# Mutating a minibinder against a UrcA family protein

The target was a UrcA family protein from Methylobacterium.

Target sequence: MRCALAYAVAGSALAVISARADEQLPTINGTAYCTTTAELVDDEAFGRQCLDSEAKAEGHVRALWAETPDSVRTACVRELMLVTPSYQTLSTCMSTMVGDMWMSGELKVVPR

Starting binder sequence: SEKERKAAIEAMESLLSRPVETKEDAKKTIKEIARLLAEVEATGDELLYQYLDRDYILYLDKQIKKFN

Predicted structure:
């Protein structure tokens, strides 16, 4: 165990450091997104619903980020940068891409 | 049912293809899409809901860039 622990720790530390350096969850101003949407629709109730959805989406994204495949993280962050950013956009991208990968057999872990 | 799924998809396609020239056009259409999504969500067809919700998010972004 002590010798095996030394091997595992060294290998694990290198793998962990490399993985985390590349896939940080972006910071998103969901309030700004919902304010813009509410102004477009001229409807305060619509804005309140947007904020509730944004909060739920943020929770979903934060809960699943570490388990989300690197290819999905990268693709969805790229899509997010092409639109007005929101956690709802990121959440929907993550869910649909993971679902597509599972349905095609590219991902063996059942999406959450 | 499949008939209901097809009707919802066709309704969304119709809404997304509607000409939008003024901010009022966009406002009206956004509200109609939100109502359609609420109806689909109520059916429990989660896959259809996610499919249409992604279309809605892209449509919203387009209108935000056009009118804001």
């Amino acid at each position: 165990m002590r010798c095996a622990l030394a091997y595992a720790v060294a290998g694990s530390a290198l793998a962990v450091i490399s993985a985390r350096a590349d896939e940080q969850l972006p910071t998103i101003n969901g309030t700004a997104y919902c304010t813009t949407t509410a102004e477009l629709v001229d409807d305060e109730a619509f804005g309140r619903q947007c904020l509730d959805s944004e909060a739920k989406a943020e929770g979903h994204v934060r809960a699943l980020w570490a388990e989300t495949p690197d290819s999905v993280r990268t693709a969805c962050v790229r899509e997010l940068m092409l639109v007005t950013p929101s956690y709802q956009t990121l959440s929907t991208c993550m869910s649909t891409m993971v679902g597509d990968m599972w349905m095609s057999g590219e991902l063996k872990v059942v999406p959450r | 049912s499949e008939k209901e799924r097809k009707a919802a998809i066709e309704a969304m396609e119709s809404l997304l293809s509607r000409p939008v020239e003024t901010k009022e056009d966009a406002k009206k259409t956004i509200k109609e899409i939100a109502r359609l999504l609420a109806e689909v969500e109520a059916t429990g067809d989660e896959l259809l809901y996610q499919y249409l919700d992604r279309d809605y998010i892209l449509y919203l972004d387009k209108q935000i860039k056009k009118f804001n």

All structures and binding changes here were computed rather than measured, reflecting how a structure prediction model judged each variant's interface.

## Round 1: D61→V

D61→V, in the binder's helix 3, sharply lowered predicted affinity. D61 had rested against target V83 and hydrogen-bonded to the side chain and backbone of T84. The variant could not be placed reliably, but valine's side chain cannot form such bonds, which may explain the loss.

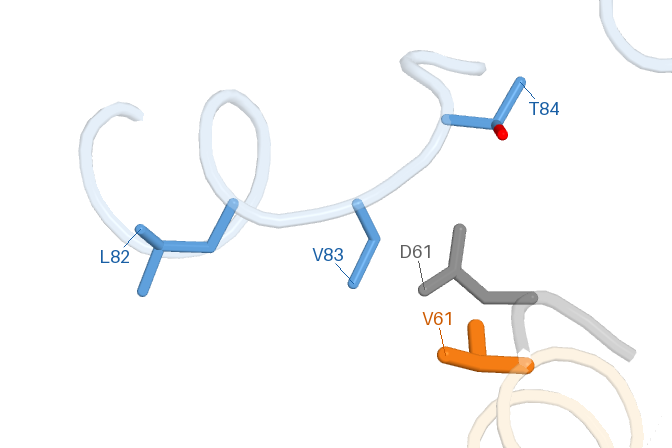
D61→V near target L82, V83 and T84, with the old side chain gray, the new one orange and target residues blue. Throughout, dashed lines are the polar contacts of just the one model drawn; a bond that most other predictions lack is treated as absent in the text.

## Round 2: I30→M and D61→E

Pairing I30→M in helix 2 with D61→E ranked far below the parent sequence. I30 had nestled against a hydrophobic target patch of L40, V41 and F46. No dependable binding geometry emerged. Both mutations kept the general chemistry but lengthened the side chain, suggesting that shape mattered at one or both sites.

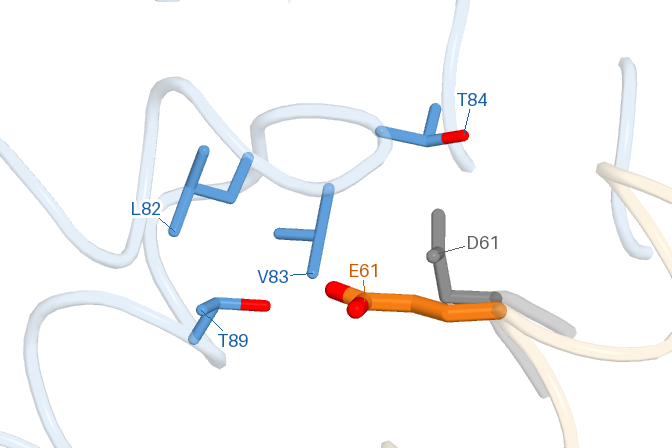
D61→E overlaid on the parent's pose, near target L82, V83, T84 and T89.

## Round 3: I30→V and I57→W

The calculation strongly disfavored I30→V with I57→W and left the binder's placement uncertain. I57, in helix 3, had lain against target T89 and T92. Tryptophan may have crowded them, or valine may have covered the hydrophobic patch less well.

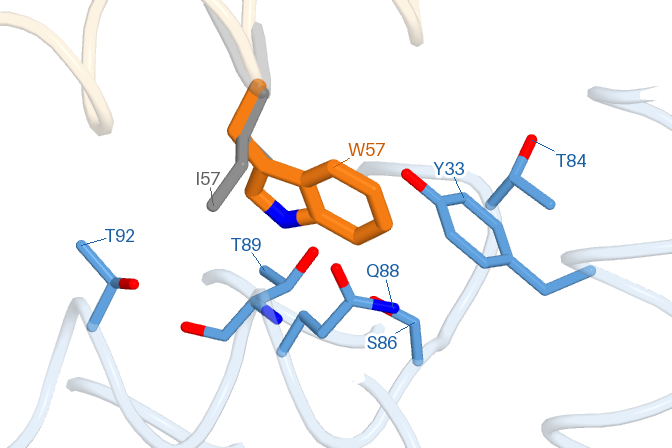
I57→W overlaid on the parent's pose, among target Y33, T84, S86, Q88, T89 and T92.

## Round 4: I64→V and F67→V

I64→V and F67→V, late in helix 3, were together expected to hurt binding. I64 had contacted target T36, while F67 only grazed L40. Smaller side chains might have fallen short of that surface, though no trustworthy arrangement was available to check this.

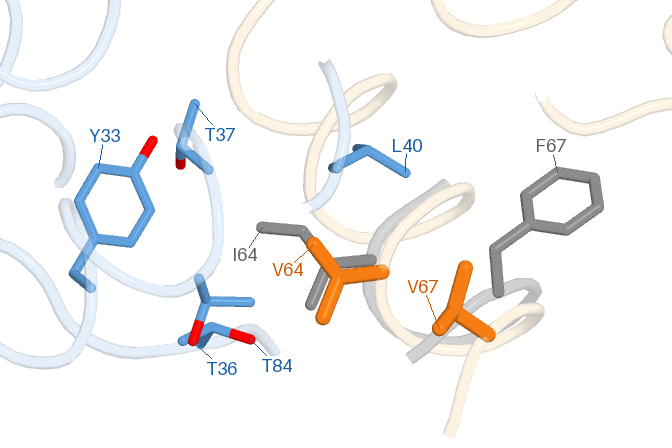
I64→V and F67→V beside target Y33, T36, T37, L40 and T84.

## Round 5: L60→Y and D61→P

Predicted affinity was much lower with L60→Y and D61→P. L60 had leaned on target T37, and D61 had bonded to T84; the new contacts were unresolved. Proline may have distorted helix 3, although the bulkier tyrosine could also have contributed.

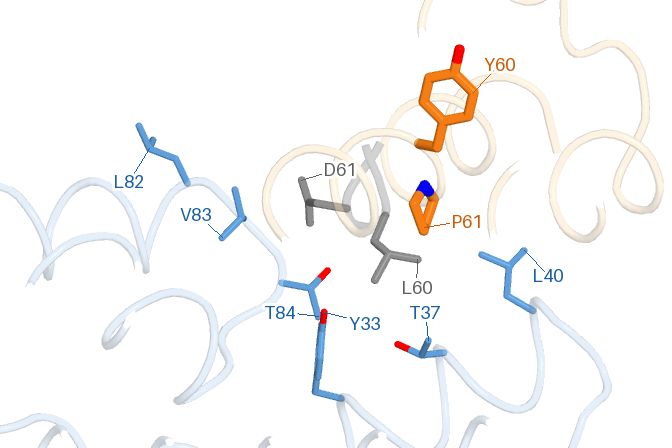
L60→Y and D61→P overlaid on the parent's pose, with target Y33, T37, L40, L82, V83 and T84.

## Round 6: I57→N and I64→F

I57→N with I64→F ranked far lower, and the model found no convincing fit. Polar asparagine may have replaced isoleucine poorly against target T89 and T92, or the rigid phenylalanine ring may have been awkward beside T36.

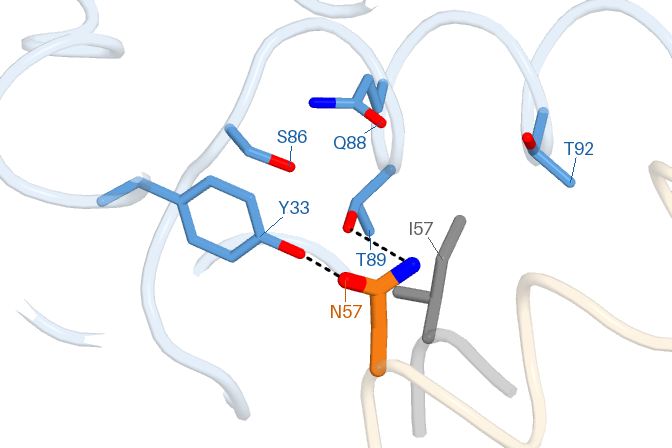
I57→N among target Y33, S86, Q88, T89 and T92.

## Round 7: I64→K

I64→K raised predicted affinity and became part of the parent sequence. Where isoleucine had simply touched target T36, lysine lay along both T36 and T37 and hydrogen-bonded to each. Its flexible carbon chain and amine tip probably suited threonines, which offer both methyl and hydroxyl groups. The gain came despite losses elsewhere, including hydrogen bonds from binder D53 to target T92 and from binder D61 to the target's T84 backbone.

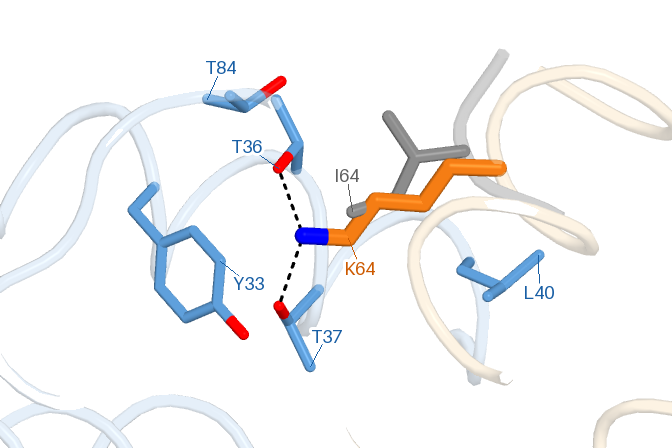
I64→K beside target Y33, T36, T37, L40 and T84.

## Round 8: I57→Q

I57→Q left the ranking essentially unchanged and was not kept. Glutamine exchanged isoleucine's packing against target Q88, T89 and T92 for a hydrogen bond to Y33, apparently an even trade.

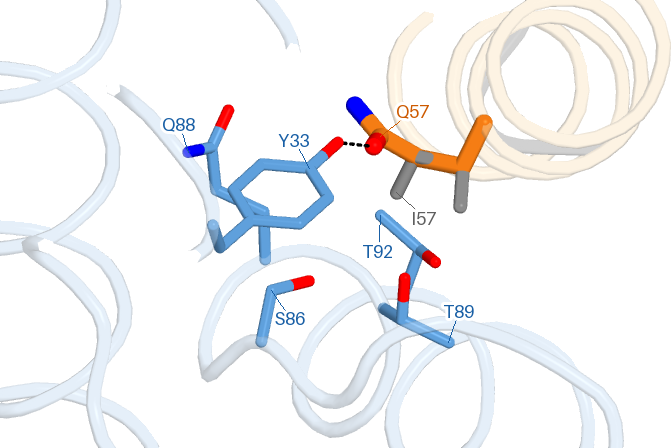
I57→Q with target Y33, S86, Q88, T89 and T92.

## Round 9: Y51→F and K64→I

Y51→F in helix 3, combined with the reversion K64→I, was disfavored. Y51 had touched target T96 and M103 and hydrogen-bonded to D100 and the T96 backbone. Phenylalanine, lacking the hydroxyl, held no consistent contact. I64 gave up the bonds to target T36 and T37, and round 7 suggests this reversion accounted for at least part of the decline.

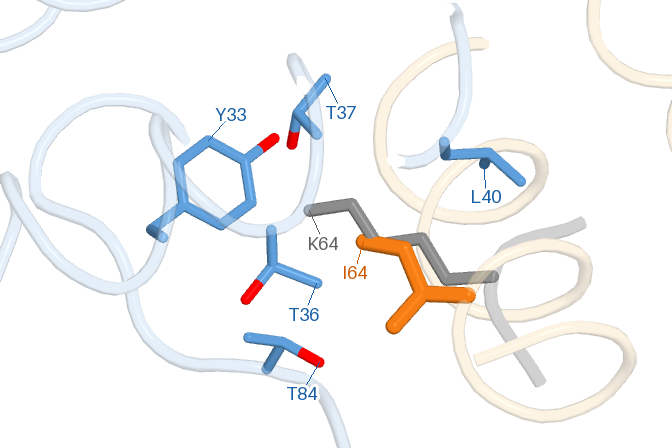
K64→I near target Y33, T36, T37, L40 and T84.

## Round 10: K23→R and L58→F

K23→R in helix 2 and L58→F in helix 3 ranked higher together, and both were carried forward. K23 had rested on target L40, whereas arginine hydrogen-bonded to its backbone. L58 had scarcely reached target E79, but the larger phenylalanine settled against E79 and V83. Either the added bond or the broader packing could explain the gain.

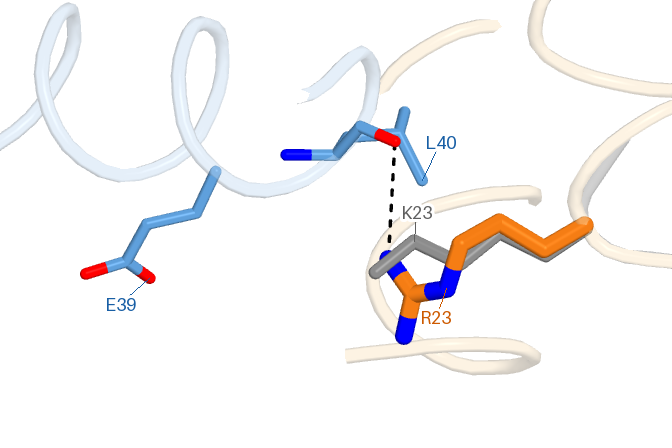
K23→R beside target E39 and L40.

## Round 11: R54→K

R54→K, in helix 3, lowered predicted affinity. Lysine preserved the salt bridge to target E79 and the contact with T92, but lost arginine's packing against C93 and T96 and its hydrogen bond to T96. New hydrogen bonds elsewhere did not compensate. Positive charge alone seemed insufficient, perhaps because arginine's broad guanidinium group can engage several neighbors at once.

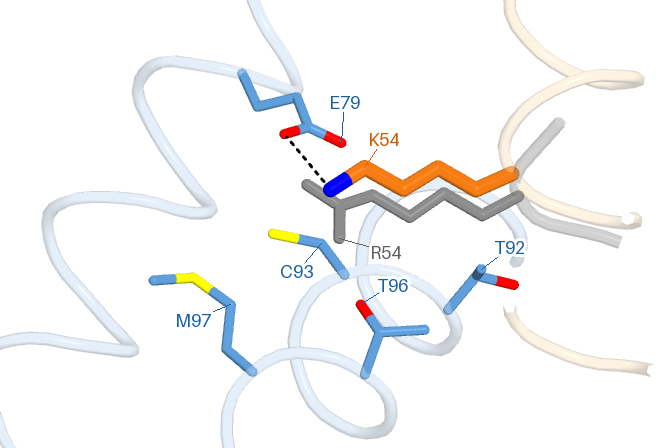
R54→K among target E79, T92, C93, T96 and M97.

## Round 12: K31→Y

The calculation favored K31→Y in helix 2, and it joined the parent sequence. Lysine's salt bridge with target D43 became a hydrogen bond, and the tyrosine also met F46. A hydroxyl-bearing ring plausibly suited this boundary between polar and hydrophobic surface. Binder K27 also gained a bond to the target's V41 backbone, and binder F67 settled against target L40.

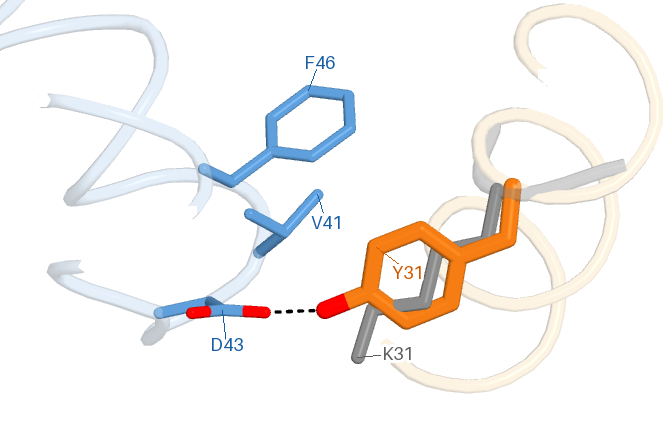
K31→Y beside target V41, D43 and F46.

## Round 13: R54→T and K64→T

R54→T with K64→T was expected to hurt binding severely. T54 lost the salt bridge to target E79 and only brushed T92 and T96. Binder T64 still touched target T36 but no longer bonded to it or T37. Threonine was probably too short to replace these long side chains, though the two effects were not separated.

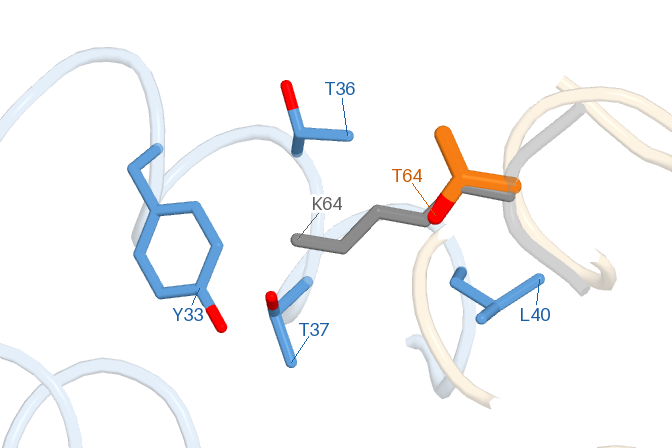
K64→T near target Y33, T36, T37 and L40.

## Round 14: Y51→R and D53→K

Predicted affinity rose with Y51→R and D53→K in helix 3, and both were retained. R51 replaced tyrosine's contacts to target T96 and D100 with a salt bridge to D100. K53 stayed against target T92 and added a hydrogen bond to Q88. Elsewhere, binder L47 met target G99, and binder D61 regained its bond to the target's T84 backbone. Extra positive charge may have suited a face bearing E79 and D100, but neither mutation was tested alone.

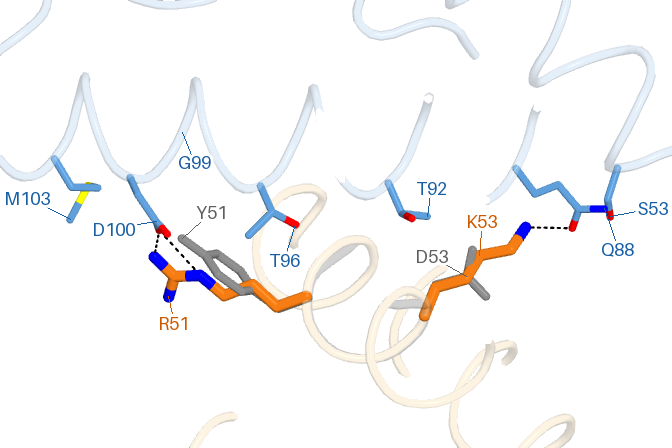
Y51→R and D53→K with target S53, Q88, T92, T96, G99, D100 and M103.

## Round 15: L47→Y and R54→H

L47→Y with R54→H, both in helix 3, ranked about level with the parent sequence and was not adopted. L47 had touched only target G99; tyrosine also reached T96 and M103 and hydrogen-bonded to D100. H54 traded the salt bridge with target E79 for a hydrogen bond, and contact with T96 for C93. A gain at 47 may have offset a loss at 54.

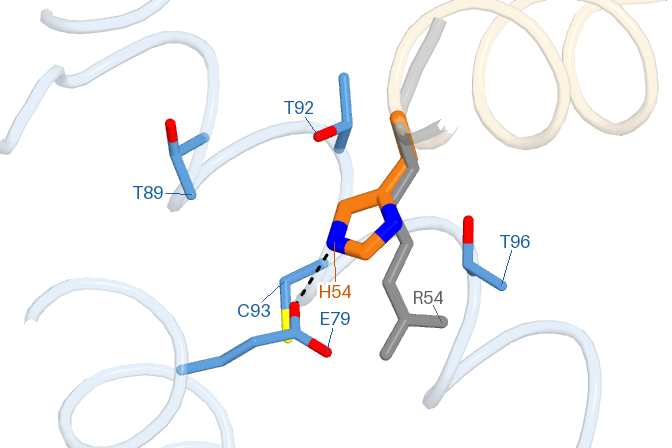
R54→H among target E79, T89, T92, C93 and T96.

## Round 16: Y31→F and F58→R

Y31→F with F58→R was heavily disfavored. F31 lay against target V41, D43 and F46 but lost the hydrogen bond to D43. R58 formed a salt bridge with target E79 while giving up the ring's packing against E79 and V83. Binder R23 also lost a bond to the target's E39 backbone. Together, these losses seemingly outweighed the new charge pair.

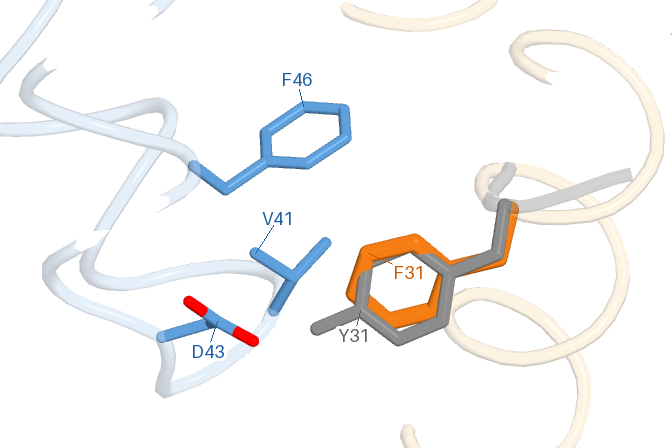
Y31→F beside target V41, D43 and F46.

## The final design

The best design came from round 14 and ranked far above the start, carrying K23→R, K31→Y, Y51→R, D53→K, L58→F and I64→K.

Final sequence: SEKERKAAIEAMESLLSRPVETREDAKKTIYEIARLLAEVEATGDELLYQRLKRDYIFYLDKQKKKFN

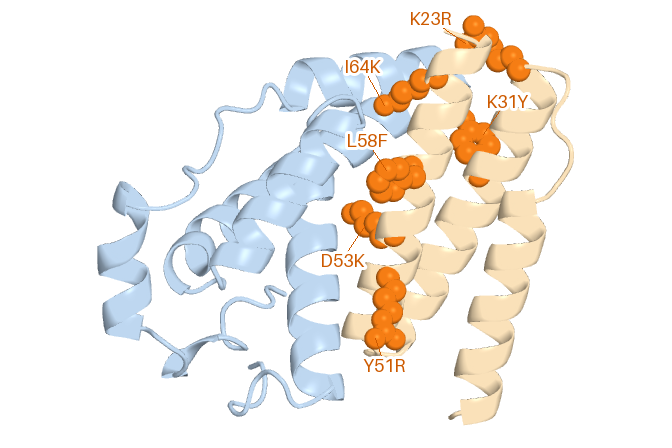
The final complex, with the target pale blue, the binder pale orange and mutated side chains as orange spheres.

## What this target wants from a binder

On helix 2, the predictions favored hydrophobic cover with hydrogen bonds at its edges. Binder I30 covered target L40, V41 and F46, binder Y31 spanned target F46 and D43, and binder R23 and K27 bonded to the target backbone.

On helix 3, they favored long, basic side chains. Single mutations supported lysine at 64, against target T36 and T37, and arginine at 54, between target E79 and T96. Support for R51 near target D100, K53 near target Q88 and aromatic F58 over target V83 came only from paired mutations. Position 57 accepted isoleucine or glutamine.

The predictions argued against replacing D61 beside target T84, since every variant that did so ranked far lower. They also disfavored lysine at 54 and, in paired mutations, reshaping I30, shortening residue 64, or giving up both the hydroxyl at 31 and the ring at 58.